# Editing a nanobody against a Listeriaceae minor capsid protein

A loop glutamate marks the binding site on the target, a minor capsid protein from Listeriaceae, placing a negative charge near a patch of proline and aromatic side chains. All structures and binding effects described here are computed, not measured.

Target: MIQRRLLIHNVEYKEYIPKSAYGEEWEEPVPVNRVRVQPVNRVVKTSNGDDIQSSTLIFIDRINSSPAFRPSEKSIFIFDNREYNVVSVDEVYTRGSNVHHWEVYCN

Starting nanobody: EVQLVESGGGLVQPGRSLTLSCAASGSISRVNPMGWYRQAPGKQRELVAAIYFSDLTYADSVKGRFTISRDNAKNSIYLQMNSLRPEDTALYYCARGRGADEDYEYWGQGTQVTVSS

The two are predicted to dock like this:
Amino acid sequence: MIQRRLLIHNVEYKEYIPKSAYGEEWEEPVPVNRVRVQPVNRVVKTSNGDDIQSSTLIFIDRINSSPAFRPSEKSIFIFDNREYNVVSVDEVYTRGSNVHHWEVYCN
Amino acid sequence: EVQLVESGGGLVQPGRSLTLSCAASGSISRVNPMGWYRQAPGKQRELVAAIYFSDLTYADSVKGRFTISRDNAKNSIYLQMNSLRPEDTALYYCARGRGADEDYEYWGQGTQVTVSS
């Protein structure tokens, strides 16, 4: 698990609704607590194979984050009054079949 | 606006099982905390079980006997109640909130469960 002392941020999350009749829509924001938000400078691949620049990385830990979950691409995190679009999510494993944590690349 | 309708209550003998259902009129998703509460006569309403994303919470008095589940395709949650006891007698409510462990905004009318010989 990622230690709680490293998971010092609380954010909001808006889940993307992929089949809205009115184009792109998102759910109302919900809190996601005990995460880590940090800058990154990295090109990542989306699920469609596109290369996209990511400037922000969010860690969500299976044990210590609340809720613990895999964010969806195109969903939005809100932190420090800014919106961050989810472009890629990596599942990180150490041992066993359970995910250790998620690395959420945003721009 | 969300309406919640509980069903599946009734009169059962101790030791038997019962399944409660709660159908929501609007779309539900993993971002919507949902739960079952109960209130016996003369008592405060208490949490029985809750589900939020993959996190499950149970009251100590029901752990190992009750199971909450969610079916998002049917906009429903369920409470499987096994090994029922007379002290489980209560009006059971379905509820929906905005986020983890905050006030629940929407409540059903309740379904009565009576466990008696």
């Amino acid at each position: 698990m990622i230690q709680r002392r490293l998971l010092i941020h609380n954010v909001e999350y808006k889940e993307y609704i992929p089949k809205s009749a009115y184009g792109e829509e998102w759910e109302e924001p919900v809190p996601v607590n005990r995460v880590r938000v940090q800058p990154v400078n990295r090109v990542v691949k989306t699920s469609n194979g596109d290369d996209i620049q990511s400037s922000t990385l969010i860690f969500i830990d299976r044990i210590n984050s609340s809720p613990a979950f895999r964010p969806s691409e195109k969903s939005i995190f809100i932190f420090d009054n800014r919106e961050y679009n989810v472009v890629s999510v990596d599942e990180v494993y150490t041992r066993g079949s359970n995910v250790h944590h998620w690395e959420v690349y945003c721009n | 606006e969300v309406q919640l309708v509980e069903s599946g209550g009734g009169l059962v003998q101790p030791g038997r099982s019962l399944t409660l259902s709660c159908a929501a009129s609007g779309s539900i998703s993993r971002v919507n905390p949902m739960g079952w509460y109960r209130q016996a006569p003369g008592k405060q309403r208490e949490l029985v079980a809750a589900i939020y994303f993959s996190d499950l919470t149970y009251a100590d008095s029901v752990k190992g006997r009750f199971t909450i589940s969610r079916d998002n395709a049917k906009n429903s949650i369920y409470l499987q109640m096994n090994s029922l006891r007379p002290e489980d007698t209560a009006l059971y409510y379905c509820a929906r909130g905005r986020g983890a462990d905050e006030d629940y905004e929407y409540w059903g009318q309740g379904t009565q469960v009576t466990v008696s010989s």

Numbering is sequential along each chain, not by an antibody scheme. Edited residues always belong to the binder. Each step modifies the template, the best design so far, which changes only where stated.

## Step 1: p.Arg30Asp + p.Ser54Phe + p.Asp55Val

Arg30 in CDR1 forms a salt bridge with target Glu15 and a hydrogen bond to the backbone of target Arg70. In CDR2, Ser54 and Asp55 graze target Ala68 and Pro67, respectively. Predicted binding is examined for this variant, and the result is a large loss relative to the template. No reliable pose emerges. An aspartate facing target Glu15 could replace attraction with repulsion.

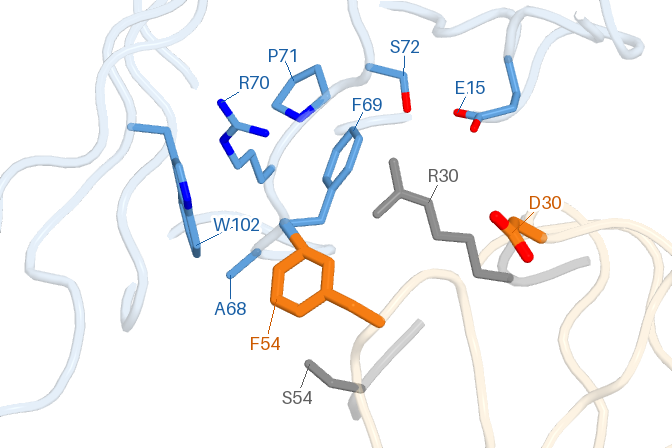
p.Arg30Asp + p.Ser54Phe near target Glu15, Ala68 and Arg70, with old side chains gray, new ones orange and target residues blue. Only one of the repeated predictions is pictured each time, with dashes for its possible hydrogen bonds; some don't hold up in repeat predictions, and the text doesn't count them.

## Step 2: p.Arg30Tyr + p.Phe53Ser + p.Gly99Leu

Arg30 pairs with target Glu15, Phe53 in CDR2 rests against target Pro67 and Phe69, and Gly99 in CDR3 has no stable partner. The model suggests that these edits leave affinity far lower than before. The new contacts are uncertain, but losing both a charge pair and aromatic packing is a plausible cause.

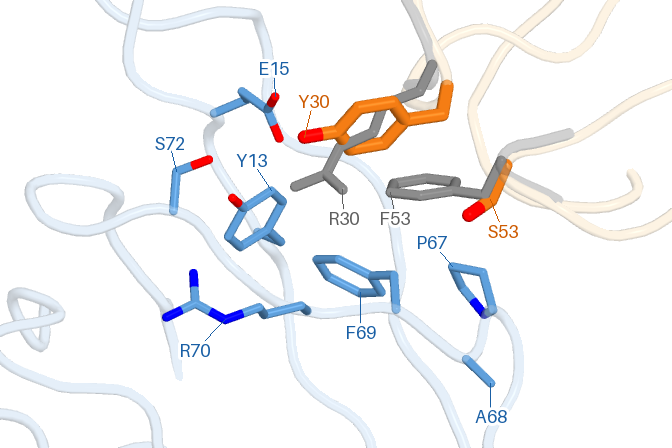
p.Arg30Tyr + p.Phe53Ser overlaid on the template's pose, near target Glu15, Pro67 and Phe69.

## Step 3: p.Arg30Ser + p.Tyr52Leu

Arg30 reaches target Glu15 and Arg70, while Tyr52 in CDR2 brushes target Val30, Pro31 and Pro67. The binder bearing these edits greatly underperforms the template in prediction. Its placement is unresolved; serine is probably too short to replace arginine's interactions.

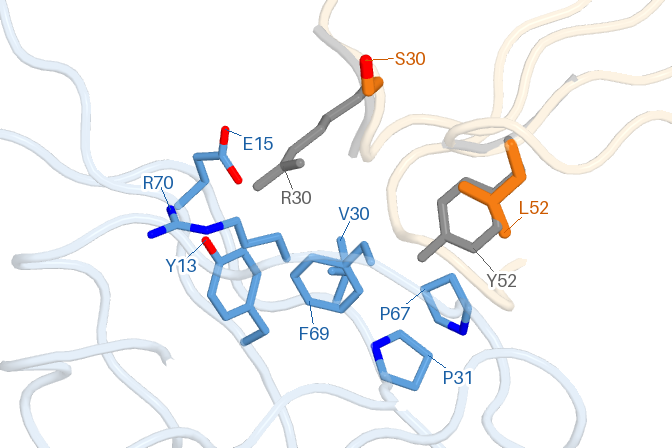
p.Arg30Ser + p.Tyr52Leu overlaid on the template's pose, near target Glu15, Val30 and Pro67.

## Step 4: p.Ser29His + p.Asp55Tyr

Ser29 in CDR1 lightly contacts target Glu27, as Asp55 does target Pro67. The modelled complex is likely looser than with the template. Its geometry is uncertain, though rings may fit poorly where smaller polar groups sit.

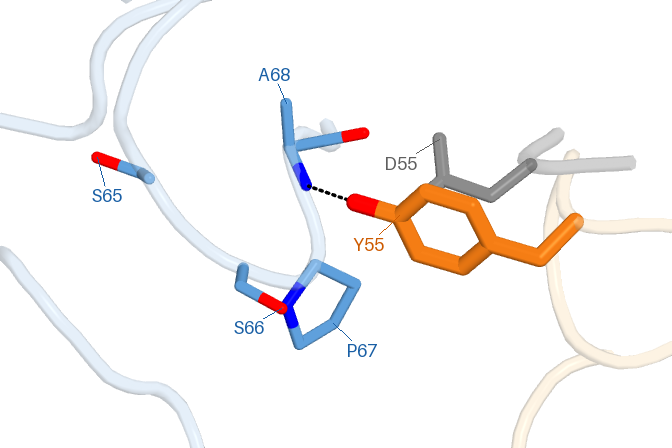
p.Asp55Tyr beside target Ser66, Pro67 and Ala68.

## Step 5: p.Arg30Thr + p.Val31Ile

Next to the Arg30 salt bridge, binder Val31 nestles against target Glu15, Glu27 and Val30. The binder with these edits is predicted to fall far short of the template. It cannot be placed reliably. Either the missing charge or isoleucine's extra bulk could be responsible.

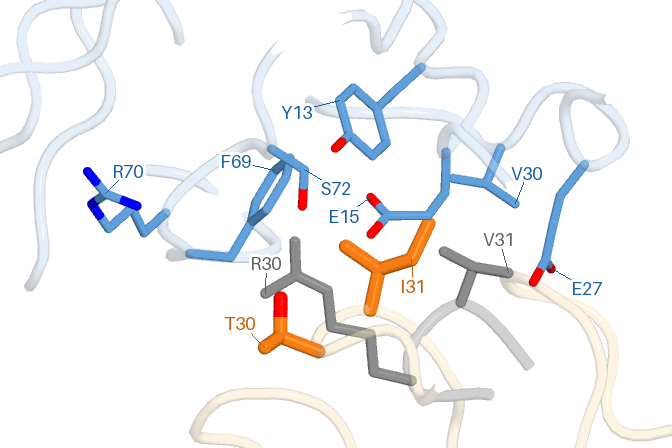
p.Arg30Thr + p.Val31Ile beside target Glu15, Glu27 and Val30.

## Step 6: p.Ser29Thr + p.Gly99Leu

Ser29 skims target Glu27, and Gly99 makes no lasting contact. When binding is computed for this variant, the result is a large loss against the template. No dependable pose results, and the old contacts do not explain the loss. Glycine may permit a CDR3 shape that leucine disfavors.

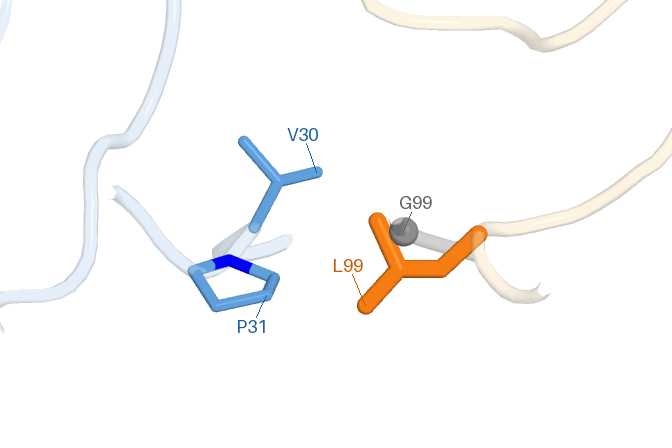
p.Gly99Leu with target Val30 and Pro31.

## Step 7: p.Tyr52Gln + p.Ser54Asp + p.Glu102Ser

Tyr52 only brushes target Val30, Pro31 and Pro67, Ser54 grazes target Ala68, and Glu102 in CDR3 has no steady partner. The model suggests that these edits leave affinity higher than before, and the variant becomes the template.

Gln52 now lies against target Pro67, while binder Asp54 and Ser102 make no stable contact. Elsewhere, binder Ser29 gains a hydrogen bond to target Glu27, and binder Phe53 reaches target Tyr13. The slimmer glutamine may let both loops settle closer, although no edit is tested alone.

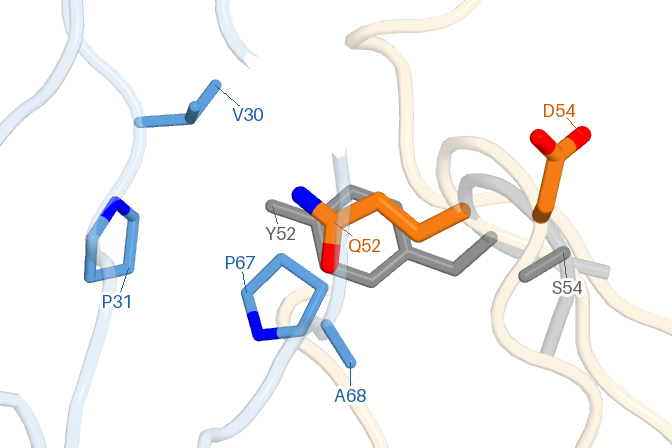
p.Tyr52Gln + p.Ser54Asp near target Val30, Pro31, Pro67 and Ala68.

## Step 8: p.Val31Thr + p.Gln52Phe + p.Glu105Lys

Val31 contacts target Glu15, Glu27 and Val30, Gln52 meets target Pro67, and Glu105 in CDR3 lacks a regular partner. The binder bearing these edits is expected to perform far below the template. Its contacts are unresolved. Threonine keeps valine's shape but adds a hydroxyl that may be costly to bury.

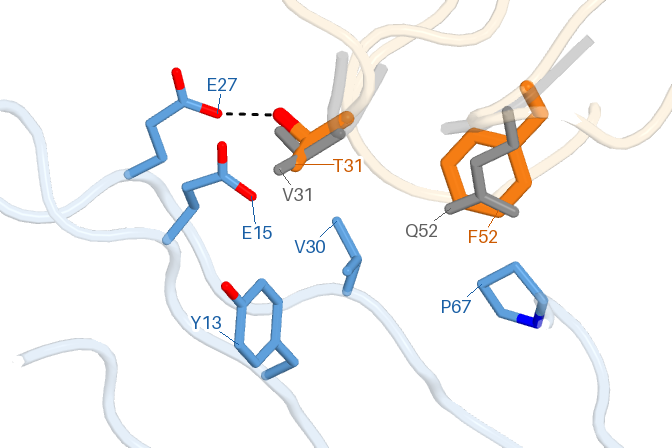
p.Val31Thr + p.Gln52Phe near target Glu27, Val30 and Pro67.

## Step 9: p.Arg30Ser + p.Gln52Leu + p.Gly97Ser

In this template, Arg30 hydrogen-bonds to target Ser72 as well as engaging target Glu15 and Arg70. Gln52 touches target Pro67, and Gly97 in CDR3 has no persistent contact. The predicted complex is likely much looser than with the template. No clear pose is found, and loss of arginine's polar network is a reasonable explanation.

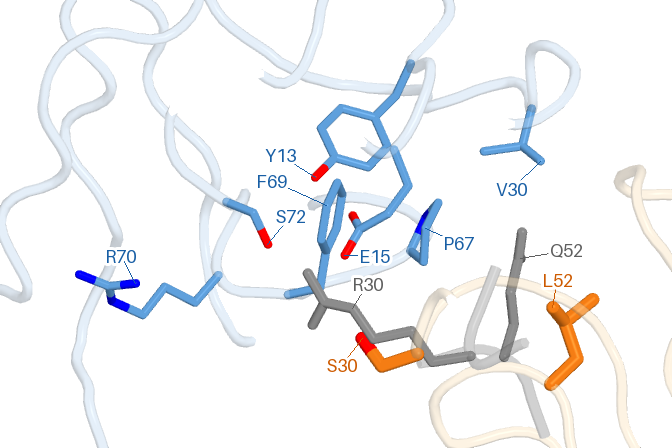
p.Arg30Ser + p.Gln52Leu near target Glu15, Pro67 and Ser72.

## Step 10: p.Gln52Phe + p.Asp55Glu

Gln52 leans on target Pro67, and Asp55 hydrogen-bonds to the backbone of target Ala68. The binder with these edits underperforms the template in computed binding. Both new side chains sit against target Pro67, but the backbone bond is gone. Glutamate's extra methylene may carry the carboxylate out of position, and nonpolar contact apparently does not compensate.

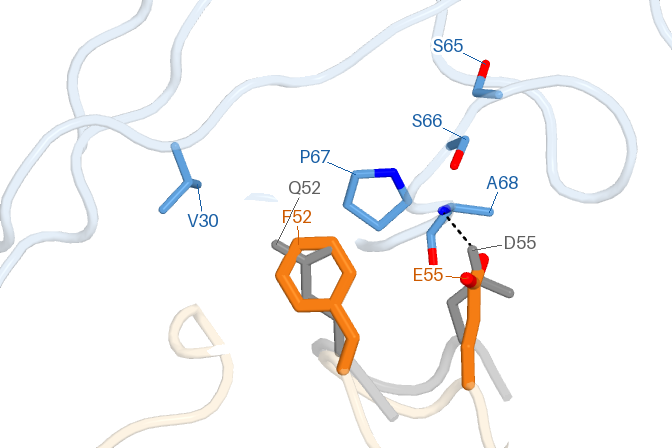
p.Gln52Phe + p.Asp55Glu beside target Pro67 and Ala68.

## Step 11: p.Arg30Thr + p.Val31Ala + p.Arg98Phe

Arg30 and Val31 both engage target Glu15, whereas Arg98 in CDR3 holds no steady contact. Examining predicted binding for this variant shows a large loss relative to the template. The pose is indeterminate. Shortening both CDR1 side chains probably sacrifices charge pairing and packing together.

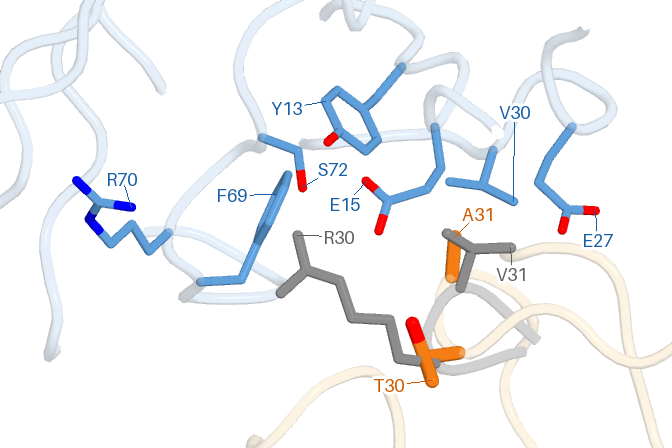
p.Arg30Thr + p.Val31Ala overlaid on the template's pose, near target Glu15, Glu27 and Val30.

## Step 12: p.Val31Lys + p.Phe53Leu + p.Asp55Leu

Val31 sits against target Glu15, Glu27 and Val30, Phe53 covers target Tyr13, Pro67 and Phe69, and Asp55 bonds to target Ala68. The model suggests that these edits leave affinity much lower. No trustworthy pose remains despite the retained binder Arg30, so that arginine seems insufficient by itself.

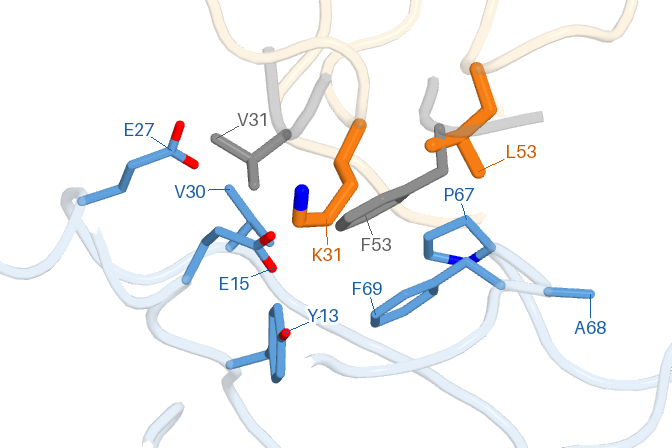
p.Val31Lys + p.Phe53Leu near target Tyr13, Glu27 and Phe69.

## Step 13: p.Arg30Ser + p.Phe53Leu

Arg30 bridges to target Glu15, and Phe53 meets the rings of target Tyr13, Pro67 and Phe69. The binder bearing both edits trails the template widely in prediction. Its contacts cannot be assigned. Besides the lost charge, branched leucine may suit these rings less well than flat phenylalanine.

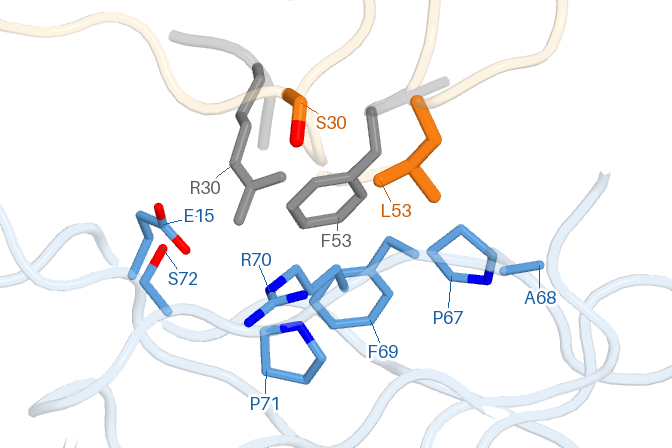
p.Arg30Ser + p.Phe53Leu near target Glu15, Pro67 and Phe69.

## Step 14: p.Arg30Ser + p.Tyr104Glu

Arg30 links target Glu15, Arg70 and Ser72, while Tyr104 in CDR3 has no consistent partner. The computed complex is likely far looser than with the template. No pose is well supported. Since only the arginine has direct contacts to lose, it is the likelier cause, though the tyrosine could support loop shape.

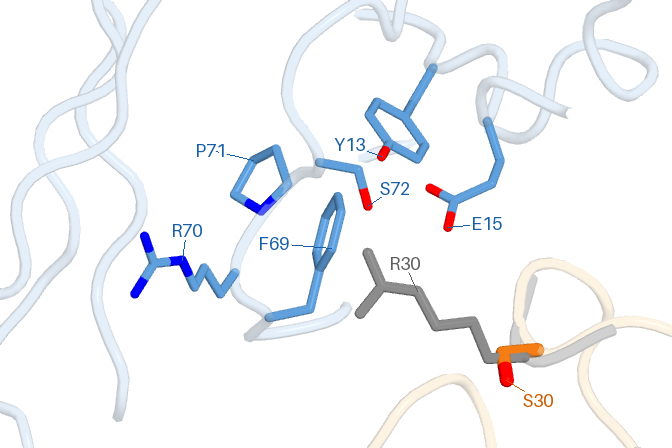
p.Arg30Ser beside target Glu15, Arg70 and Ser72.

## Step 15: p.Arg30Trp + p.Val31Arg + p.Phe53Ile

Arg30 and Val31 meet target Glu15, and Phe53 lies on the target's aromatic patch. The binder with these edits is predicted to underperform the template severely. Its orientation is uncertain. An arginine one position along apparently cannot offset the combined changes.

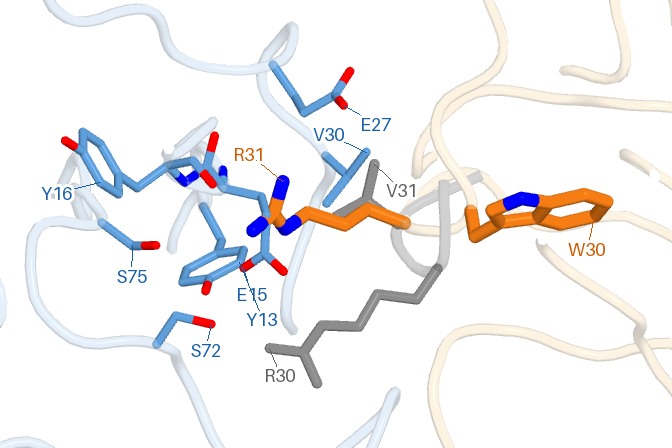
p.Arg30Trp + p.Val31Arg overlaid on the template's pose, near target Glu15, Glu27 and Ser72.

## Step 16: p.Arg30Ser + p.Asp54Ser + p.Glu105Asp

Arg30 holds target Glu15, Arg70 and Ser72; binder Asp54 and Glu105 have no stable contacts. Binding is modelled for this variant, and the result is a large loss relative to the template. The pose is unresolved. With one companion edit a reversion and the other conservative, suspicion again falls on the missing arginine.

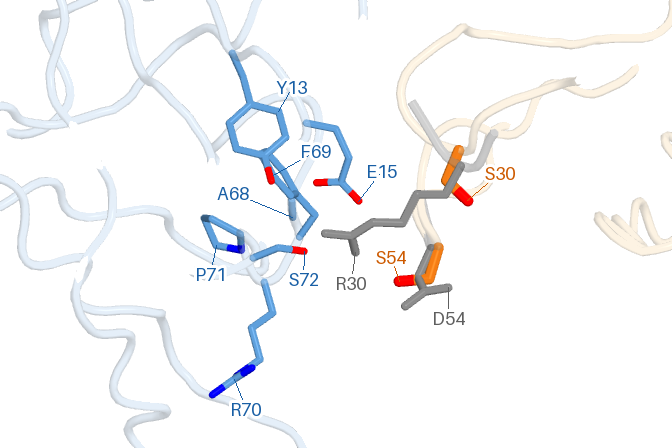
p.Arg30Ser + p.Asp54Ser overlaid on the template's pose, near target Glu15, Ala68 and Arg70.

## Step 17: p.Ser29Thr + p.Arg30Glu + p.Phe53Met

Ser29 bonds to target Glu27, Arg30 pairs with target Glu15, and Phe53 rests on the target's aromatic patch. The model suggests that these edits leave affinity far below its previous level. No convincing pose appears. Charge reversal and loss of the ring could both contribute.

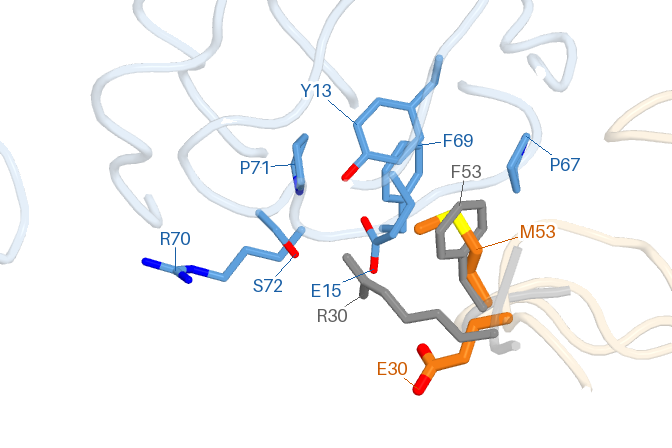
p.Arg30Glu + p.Phe53Met overlaid on the template's pose, near target Tyr13, Glu15 and Phe69.

## Step 18: p.Asn32His + p.Pro33Val

Neither Asn32 nor Pro33, both in CDR1, steadily contacts the target. The binder bearing these edits greatly outperforms the template in prediction and replaces it.

His32 merely grazes target Glu27, and binder Val33 has no stable partner. The new bonds arise in CDR3, where Arg98 hydrogen-bonds to the backbone of target Pro29, and Asp101 to target Asn33. The effect therefore seems indirect. Replacing proline relaxes a backbone constraint and might let the loops rearrange, but the two edits cannot be separated.

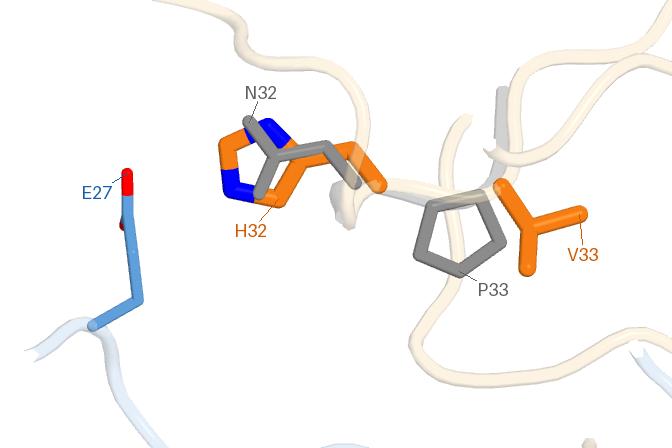
p.Asn32His + p.Pro33Val with target Glu27.

## Step 19: p.Phe53Thr + p.Asp55Tyr + p.Arg98Trp

Phe53 covers the target's aromatic patch, and Asp55 engages target Pro67 and Ala68. Binder Arg98 forms a salt bridge with target Glu12 and contacts target Pro29 and Pro31. The modelled complex is likely much looser than with the template.

The binder adopts a different pose. Its Thr53 has no lasting contact and Tyr55 just reaches target Glu91, while Trp98 lies on target Ser66 and Pro67 and makes a backbone-to-backbone hydrogen bond with target Ala68. These contacts probably cannot repay the lost salt bridge and ring packing.

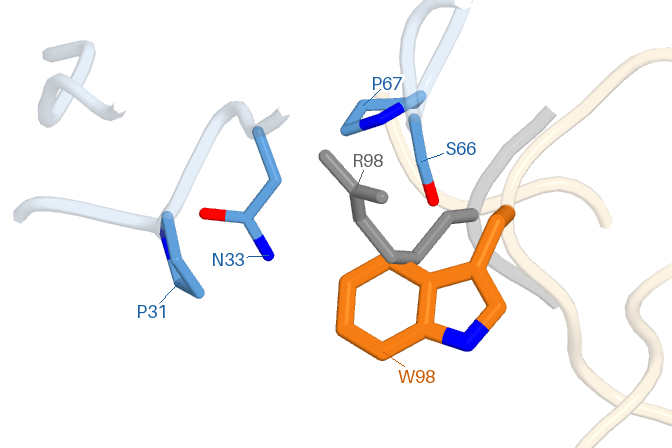
p.Arg98Trp near target Pro31, Ser66 and Pro67, with the template overlaid on the variant's pose.

## The resulting design and the target's preferences

The best design carries p.Asn32His + p.Pro33Val + p.Tyr52Gln + p.Ser54Asp + p.Glu102Ser, from steps 7 and 18. It is predicted to bind far better than the starting nanobody, with moderate confidence in the interface.

Final nanobody: EVQLVESGGGLVQPGRSLTLSCAASGSISRVHVMGWYRQAPGKQRELVAAIQFDDLTYADSVKGRFTISRDNAKNSIYLQMNSLRPEDTALYYCARGRGADSDYEYWGQGTQVTVSS

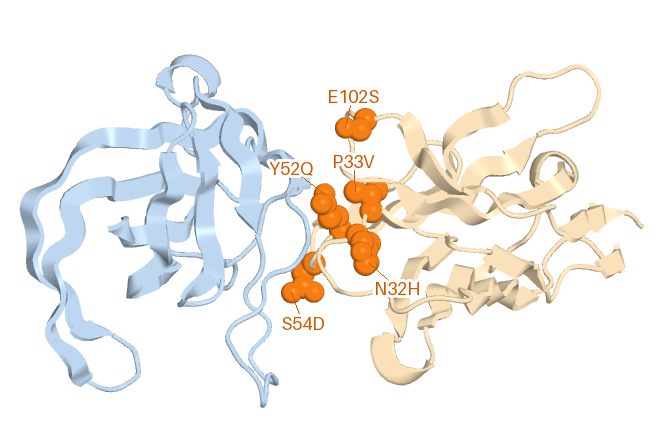
The whole final complex, with the target pale blue, the binder pale orange and side chains that differ from the start as orange spheres.

In CDR1, the predictions favor a long, positive Arg30 to engage target Glu15 and the Arg70 backbone. On either side, they favor a small hydroxyl at binder position 29 for target Glu27 and a compact valine at 31. In CDR2, they favor aromatic Phe53 against target Tyr13, Pro67 and Phe69, a slim Gln52 on target Pro67, and a short Asp55 for the backbone of target Ala68. In CDR3, they favor complementary charges, with Arg98 facing target Glu12 and Asp101 facing target Asn33 and Arg34, an arrangement seen once the binder carries His32 and Val33.

The predictions disfavor removing or reversing the charge at binder position 30, giving up the ring at 53, enlarging 29, or replacing Val31 or Asp55. Because every step combines edits, these preferences remain inferences, with the strongest support for keeping binder Arg30.